# Shaping a minibinder against an addiction module antitoxin

The target is a protein from Pseudomonadota annotated as an addiction module antitoxin, and the sequence used here may be just one domain of it.

Target sequence: MKLAWTRRALNDLRRIADHIAADNPTAARALVEDIRPRAMNLQRFPLIGRIGGYQDTRELVVHKNYLLTYRLRGDEVQVLQVWHAAQRRR

The site combines an exposed strand edge with a neighbouring helical surface, where hydrophobic side chains lie among arginines. The binder, an 86-residue minibinder, pairs its strand 2 with that edge and lays its helix 2 across the helices.

Starting binder sequence: QPPRALRRVSIERAARLIRRGVRRARRRAARAGRPPHARLTRGELFYLGWLAISRYLEENPDEDEDNEDGDEDIVVDMEDAIAAVQ

Folding the sequences together gives this model.
């Protein structure tokens, strides 16, 4: 399947990276570069994410404490959000 | 029916934005006295391209204004764009 990123997901990742980069630019870059291969697994294994909180969404852990929310549309995996696990403790 | 107005950043436009992000990063490295000639990995292109594309989308909200709630209707195929840069 193809892998696409929504504007929201790109912006989420930018906010996360900017927050980390204030103290550690190398770690911010490493995080983004580490997330990529984990998200790419969805091209072959689109169902490996657990069922998400919203209808027709799934969640995948892509780094320690970070998740993607994604959905399947046609032949495409669409990443909708990137978020920190501590923001969803309930 | 055809999709509503441009809901996808074209591969050509995304690749152009990635190239601009790479050039900007290389100019910053040169100003800091670092050699910028190393070939970039796909992960590095993703990082630099993603920064450039997210900045572009923030600065050009008209693609978003056709969509009352919807960042979800504007998407980028980052991997095909990276392949086009190489």
């Amino acid at each position: 399947m193809k892998l696409a990123w929504t504007r929201r997901a790109l912006n989420d990742l930018r906010r996360i990276a900017d927050h980390i980069a204030a103290d550690n630019p190398t770690a911010a870059r490493a995080l983004v570069e580490d997330i990529r291969p984990r998200a790419m697994n969805l091209q072959r294994f689109p169902l490996i994410g657990r069922i998400g909180g919203y209808q027709d969404t799934r969640e995948l852990v892509v780094h320690k404490n970070y998740l993607l929310t994604y959905r399947l549309r046609g032949d495409e995996v669409q990443v909708l959000q990137v978020w920190h696990a501590a923001q969803r403790r309930r | 029916q055809p999709p509503r107005a441009l809901r996808r950043v074209s591969i050509e436009r995304a690749a152009r934005l990635i190239r601009r992000g790479v050039r900007r990063a290389r100019r910053r490295a040169a100003r800091a006295g670092r050699p910028p000639h190393a070939r970039l990995t796909r992960g590095e292109l993703f990082y630099l391209g993603w920064l450039a594309i997210s900045r572009y989308l923030e600065e050009n909200p008209d693609e978003d204004e056709d969509n009352e709630d919807g960042d979800e209707d504007i998407v980028v195929d980052m991997e095909d764009a990276i392949a086009a840069v190489q």

All structures and binding effects described here are computed predictions, and none is measured. Each candidate is built from and compared with the parent, the best design up to that point. Substitutions are always in the binder, and target residues are marked as such.

## Helices 2 and 3 near target R29 and R36

Binder Y47, on helix 2, rests against target R29 and V32. What does Y47H do?

Prediction: The candidate comes out behind the parent. H47 still meets target R29 but no longer V32, and binder V75 loses touch with target A4. The smaller, more polar ring probably covers this hydrophobic spot less well.

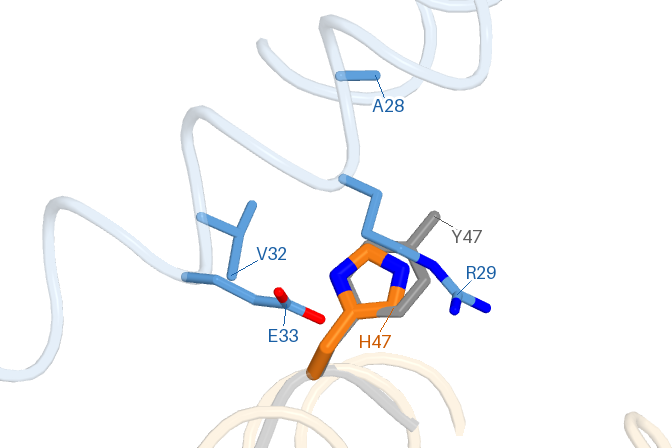
Y47H beside target R29 and V32, with the old side chain in gray, the new one in orange and target residues in blue. Here and below, any dashes link polar atoms that lie close in one sampled model; the text counts only contacts that most of the models share.

Binder R42, also on helix 2, only grazes target R36. How does the charge reversal R42E fare?

Prediction: It comes out about level, so the parent stays. E42 forms a salt bridge with target R36, but an exposed ion pair may do little more than repay the cost of displacing water.

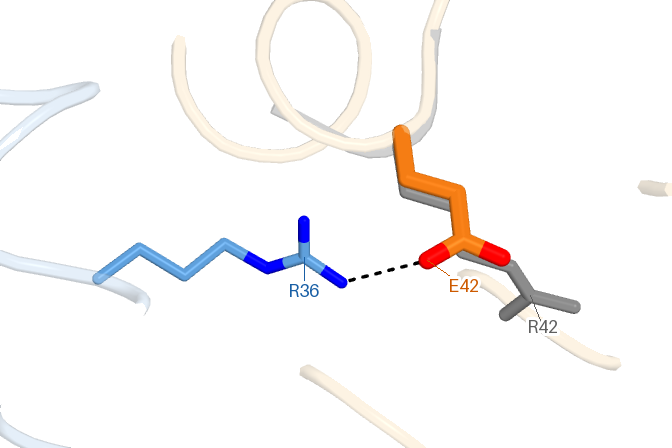
R42E next to target R36.

On helix 3, binder E79 forms a salt bridge with target R36 and leans on target M40. What follows from shortening it with E79D?

Prediction: This candidate falls behind. D79 keeps both contacts, while binder D77 now sits near the like-charged target E76. That repulsion might contribute, but the contacts offer no clear explanation.

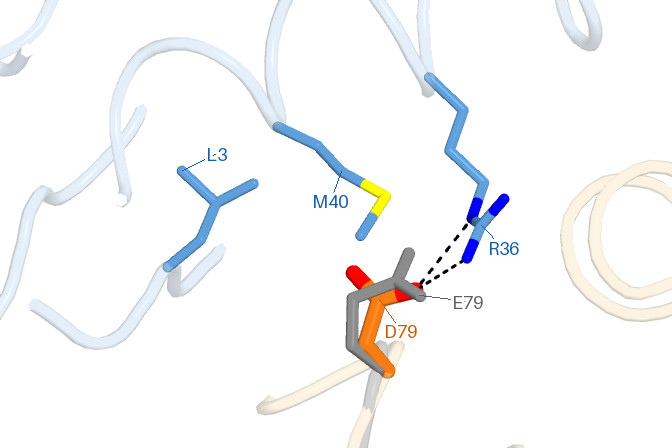
E79D with target L3, R36 and M40.

## The middle of helix 2

Binder W50 covers target L10, L13, R14, A17 and V32 and hydrogen-bonds to the L10 backbone. Binder L57, further along the helix, and I74, on strand 2, both lie against target R7, with I74 also pairing backbone to backbone. What comes of W50M+L57F+I74E?

Prediction: The candidate comes out ahead and becomes the parent. M50 keeps target L13, R14 and V32 but gives up the hydrogen bond. F57 adds a backbone hydrogen bond to target R7, and E74 preserves the strand pairing. Nearby, binder F46 reaches target L13, I53 takes over from S54 against target L10, and S54 hydrogen-bonds to target N11. A flexible methionine may let the helix settle more snugly, although no single substitution can be credited.

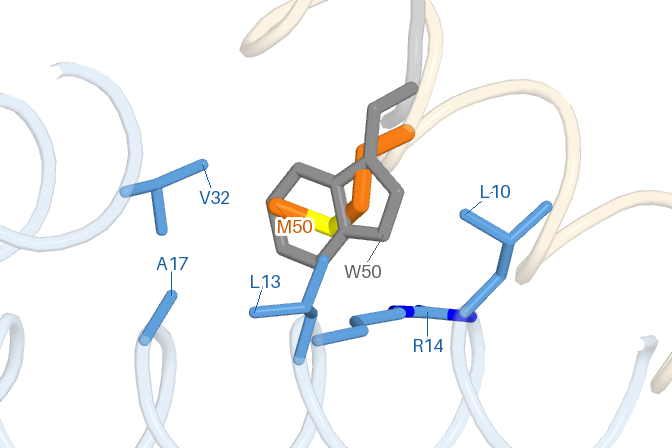
W50M among target L10, L13, R14, A17 and V32.

Binder F46, on helix 2, nestles among target W5, L13, V32 and R36. What is the effect of F46L?

Prediction: It lands far behind the parent. L46 retains target V32 and R36 but loses W5 and L13, and new contacts from binder R42 and E44 do not compensate. Leucine is hydrophobic too, so the pocket seems to need the reach and flat face of the ring.

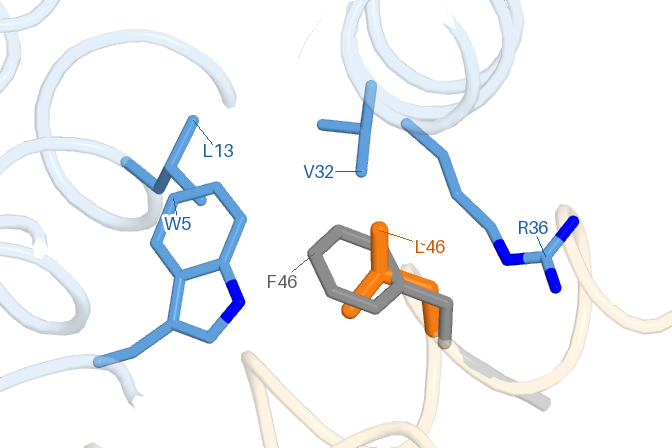
F46L with target W5, L13, V32 and R36.

Along helix 2, binder M50 touches target L13, R14 and V32, L51 touches target R14, and E58 forms a salt bridge with that arginine. Where does M50Y+L51Y+E58Q land?

Prediction: Behind the parent. Y50 keeps the methionine's partners, Y51 adds a hydrogen bond to target D18, and Q58 trades the salt bridge for a hydrogen bond. On helix 3, binder M78 loses target L10 and D80 loses its salt bridge with target K2. The bulkier rings may shift the binder, but the loss cannot be assigned to one substitution.

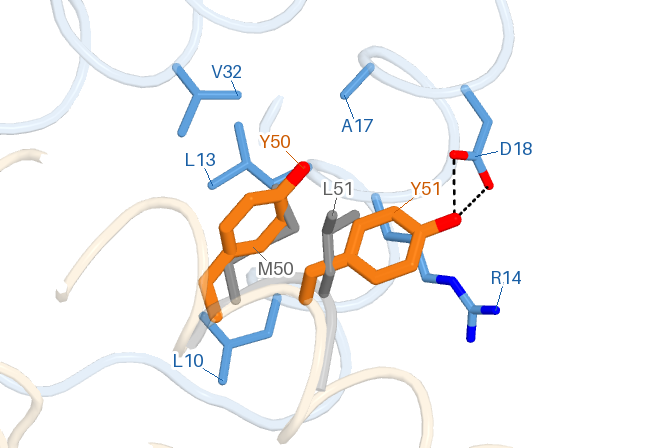
M50Y and L51Y near target L13, R14, D18 and V32.

## The polar rim and its neighbours

In the binder's loops, P61 just brushes target R7, and D77 brushes target K2 and L3. Binder E79 holds its salt bridge with target R36. What does P61L+D77Q+E79K change?

Prediction: The candidate is roughly even with the parent and is set aside. L61 settles against target R7, and Q77 hydrogen-bonds to target E76. K79 keeps target M40 but loses the salt bridge, and binder F57 loses its backbone hydrogen bond. Gains and losses may cancel, or all may be minor.

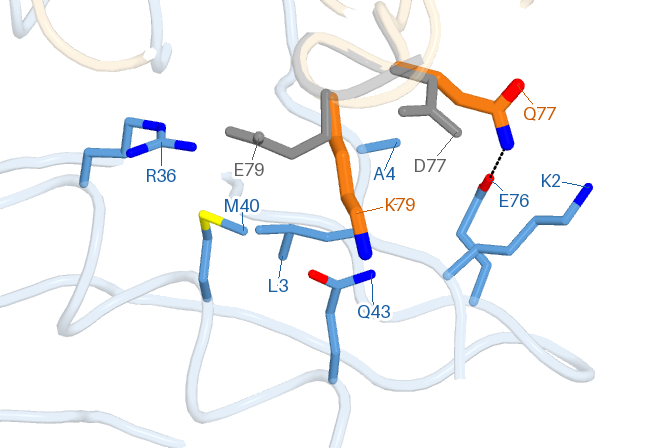
D77Q and E79K near target K2, L3, R36, M40 and E76.

Binder E58 pairs its charge with target R14. What happens with the shorter acid of E58D?

Prediction: Neither design pulls ahead. D58 makes the same salt bridge, probably because the long, flexible arginine can meet either acid.

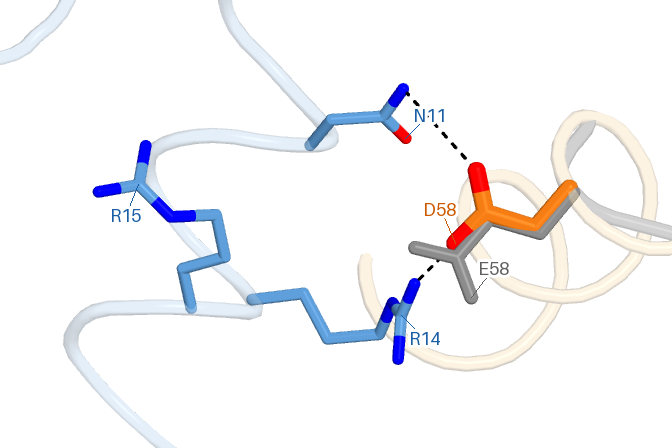
E58D with target N11, R14 and R15.

In this parent, binder R42 lies close to the like charge of target R36. How does trimming it with R42A turn out?

Prediction: The result is about a tie. A42 hardly reaches target R36. As neither removing nor reversing the charge helps, the repulsion appears to cost little.

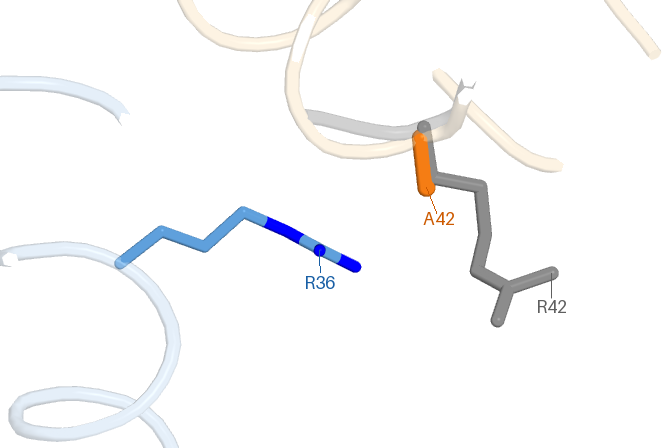
R42A beside target R36.

Binder R8, on strand 1, forms a salt bridge with target E76. Binder F46 sits among target W5, L13, V32 and R36, and D73, on strand 2, has no lasting partner. What does R8E+F46S+D73E bring?

Prediction: This one comes out far behind. E8 faces a like charge in target E76, S46 keeps only target R36, and E73 touches target T6. Binder M50 also slips from target R14 and V32 toward W5. Given F46L, the emptied pocket is a likely cause, though the charge reversal may add to it.

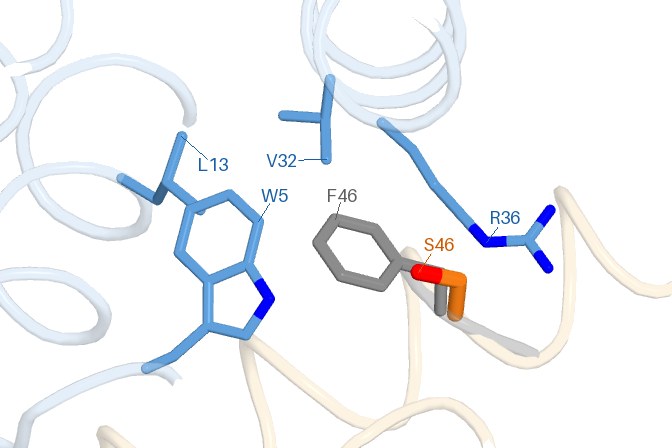
F46S with target W5, L13, V32 and R36.

## The strand pairing and the surface around target R36

Binder V75, on strand 2, lies across target A4, W5 and T6. What difference does V75I make?

Prediction: The candidate moves ahead and is the new parent. I75 keeps those partners and extends to target Q78. Binder P2 also meets target L80, P3 makes a backbone hydrogen bond to target R71, and D73 touches target R7. Isoleucine retains the branched shape that suits a strand, and its extra carbon probably fills space over the target's sheet.

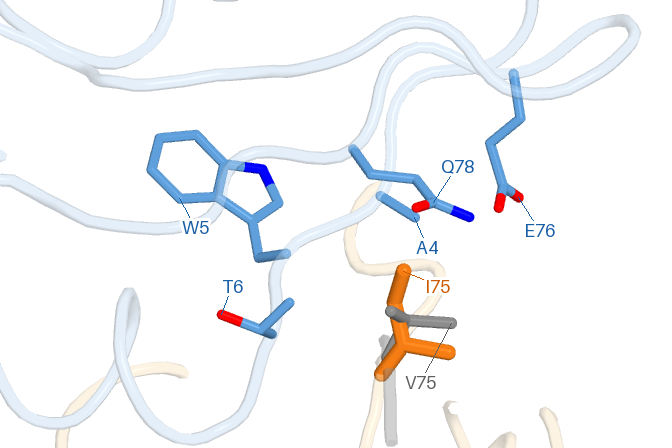
V75I against target A4, W5, T6 and Q78.

Binder G43, on helix 2, makes only glancing contact with target E33 and R36. What does G43S do?

Prediction: It draws level with the parent and is not kept. S43 touches target E33 and hydrogen-bonds to R36, while binder E44 comes near the like-charged target E33. These polar effects may offset each other.

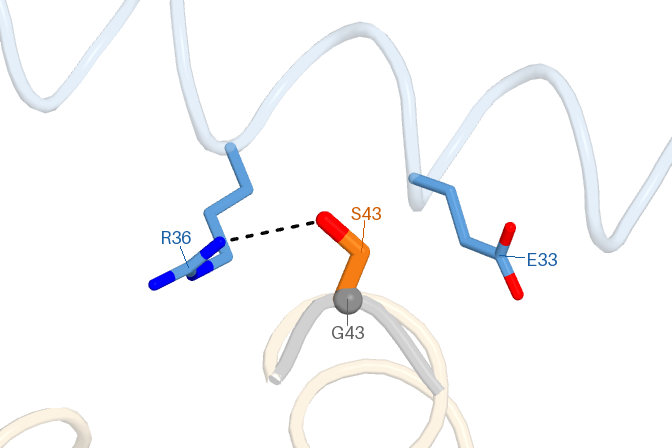
G43S between target E33 and R36.

Binder F46 occupies the pocket by target W5, Y47 covers target R29 and V32, and E79 meets target R36 and M40. How does F46M+Y47D+E79W compare?

Prediction: It trails far behind. The binder cannot be placed on the target with confidence, so no new contacts can be described. Losing both aromatic rings is a plausible cause, since replacing either alone is unfavorable, but E79W may share responsibility.

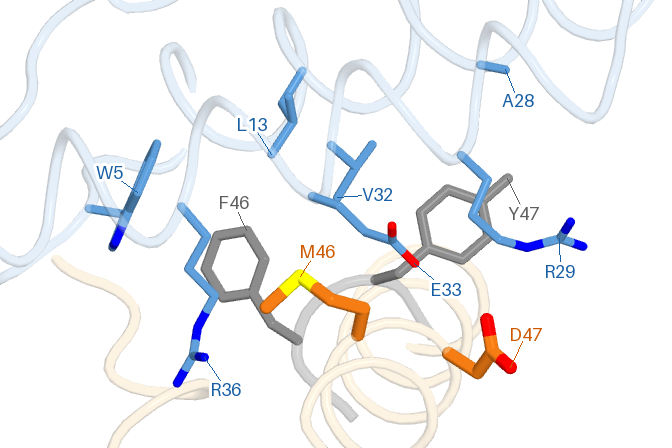
F46M and Y47D with target W5, L13, R29, V32 and R36.

Binder R42 is near target R36, E44 forms a salt bridge with target R29, and E79 forms one with target R36. What results from R42K+E44Q+E79D?

Prediction: The standing hardly changes. K42 only grazes target R36, and Q44 loses its salt bridge. D79 keeps its own but leaves target M40, and binder D77 gains a salt bridge with target K2. E79D alone falls behind on an earlier parent, so its effect seems to depend on context.

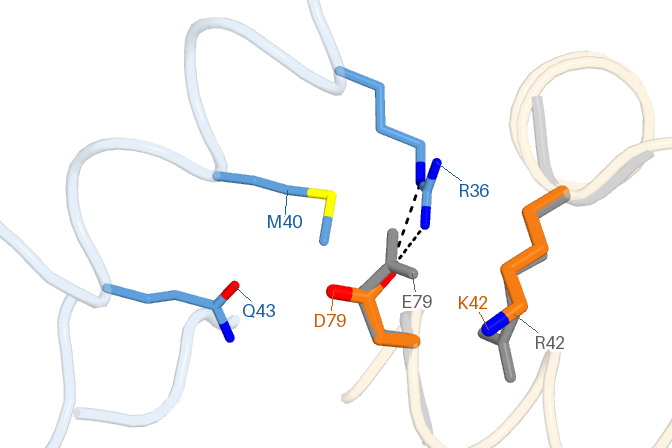
E79D and R42K near target R36, M40 and Q43.

On strand 2, binder E74 pairs with the backbone of target R7 and now also forms a salt bridge with it. Binder V76 pairs with target W5 and touches target L10, while R42 remains near target R36. Where does R42Q+E74S+V76L end up?

Prediction: About even with the parent. Q42 hydrogen-bonds to target R36, both backbone pairings survive, and L76 still touches target L10. S74 has no salt bridge, but binder D64 picks one up with target R7. The pairing probably tolerates these substitutions because it relies on main-chain atoms.

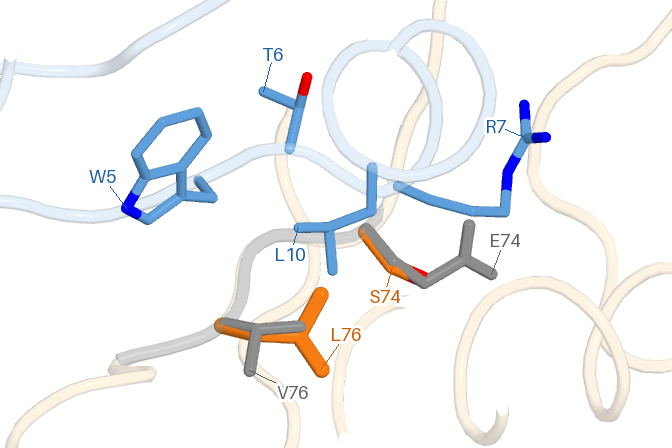
V76L and E74S along target W5, T6, R7 and L10.

## Around target R7, L10 and R14

Binder L6, on strand 1, touches target Q78. On helix 2, I53 rests on target L10 and F57 on target R7. What is the outcome of L6I+I53R+F57Q?

Prediction: The candidate comes out behind. I6 and Q57 scarcely reach the target, and R53 finds no steady partner. Binder D73 gains a hydrogen bond to the target R7 backbone, but S54 loses its bond to target N11 and I75 leaves target T6. Reduced hydrophobic packing is a likely reason, though the substitutions cannot be separated.

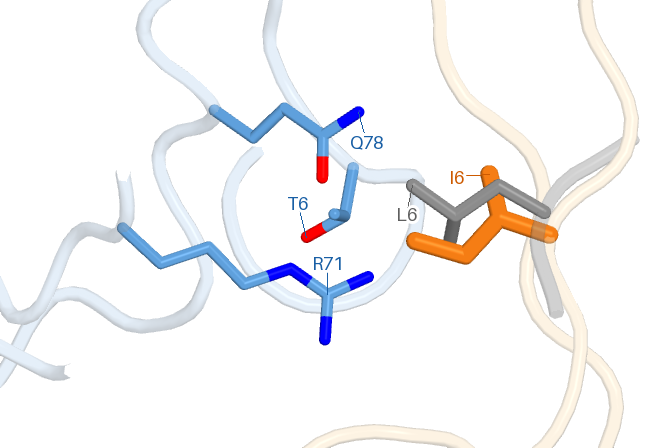
L6I near target T6, R71 and Q78.

In this parent, binder L51 on helix 2 only skims target R14. What comes of L51R?

Prediction: It neither gains nor loses appreciable ground. R51 forms a salt bridge with target D18 but also approaches the positive target R14, so attraction and repulsion may balance.

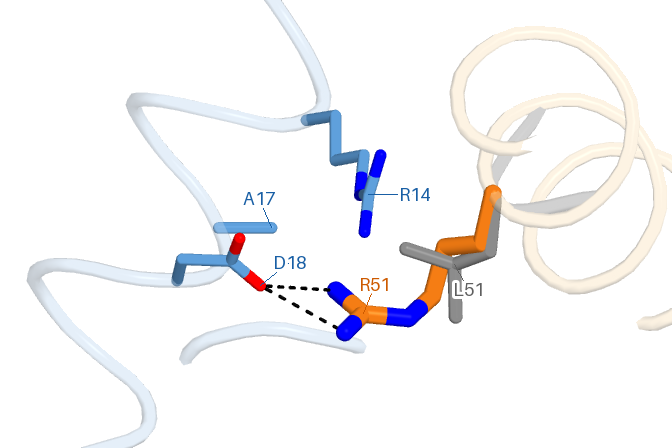
L51R with target R14, A17 and D18.

Binder E74 meets target R7 through backbone pairing, side-chain packing and a salt bridge. What does E74I, a return to the starting residue, do?

Prediction: The two come out about level, and the parent stays. I74 keeps the pairing and packing without the salt bridge, while binder D77 gains one with target K2. The acid appears dispensable here, which hints that the earlier joint gain owes more to W50M or L57F.

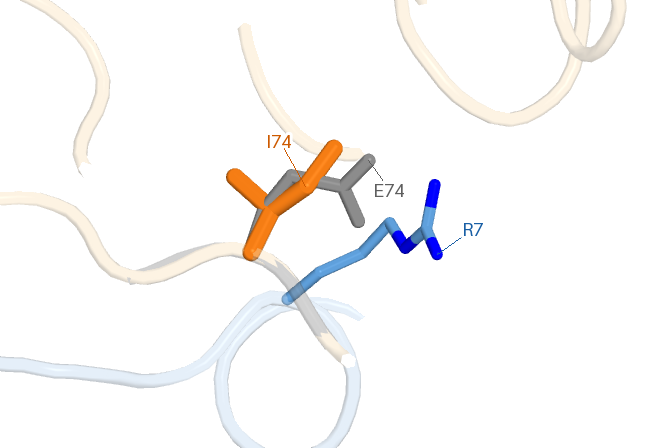
E74I beside target R7.

## What the target asks of a binder

The best design overall is the starting binder with W50M+L57F+I74E+V75I. It comes out far ahead of the start in the prediction, with a confidently modelled interface.

Final binder sequence: QPPRALRRVSIERAARLIRRGVRRARRRAARAGRPPHARLTRGELFYLGMLAISRYFEENPDEDEDNEDGDEDEIVDMEDAIAAVQ

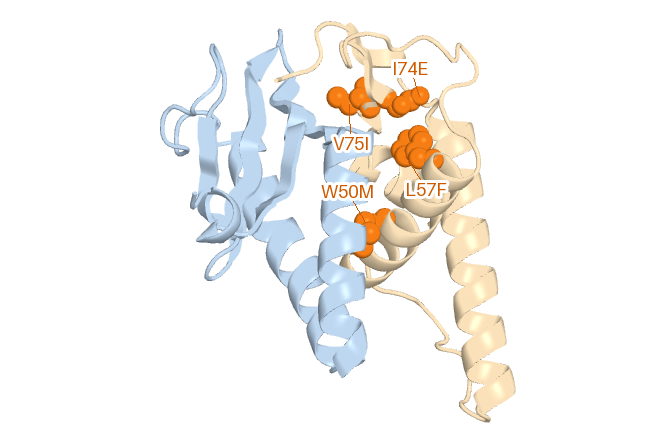
The whole final complex, with the target in pale blue, the binder in pale orange and the side chains that differ from the start as orange spheres.

The predictions favor a hydrophobic face on helix 2. The clearest needs are phenylalanine at binder position 46, reaching target W5 and L13, and tyrosine at 47, covering target R29 and V32. Methionine at 50, isoleucine at 53 and phenylalanine at 57 complete that face, although their support comes only from combined substitutions.

They also favor an intact strand pairing, from binder 74 and 76 to target R7 and W5, with isoleucine at 75 reaching target Q78. The side chain at 74 can vary, and either acid serves at 58. Glutamate is the cautious choice at 79, as is arginine at binder position 8, opposite target E76.

The main things to avoid are smaller or more polar residues at 46 and 47 and, less certainly, polar ones at 53 and 57. Extra salt bridges or hydrogen bonds at rim positions 42, 43 and 51 bring no predicted gain, even against this arginine-rich surface.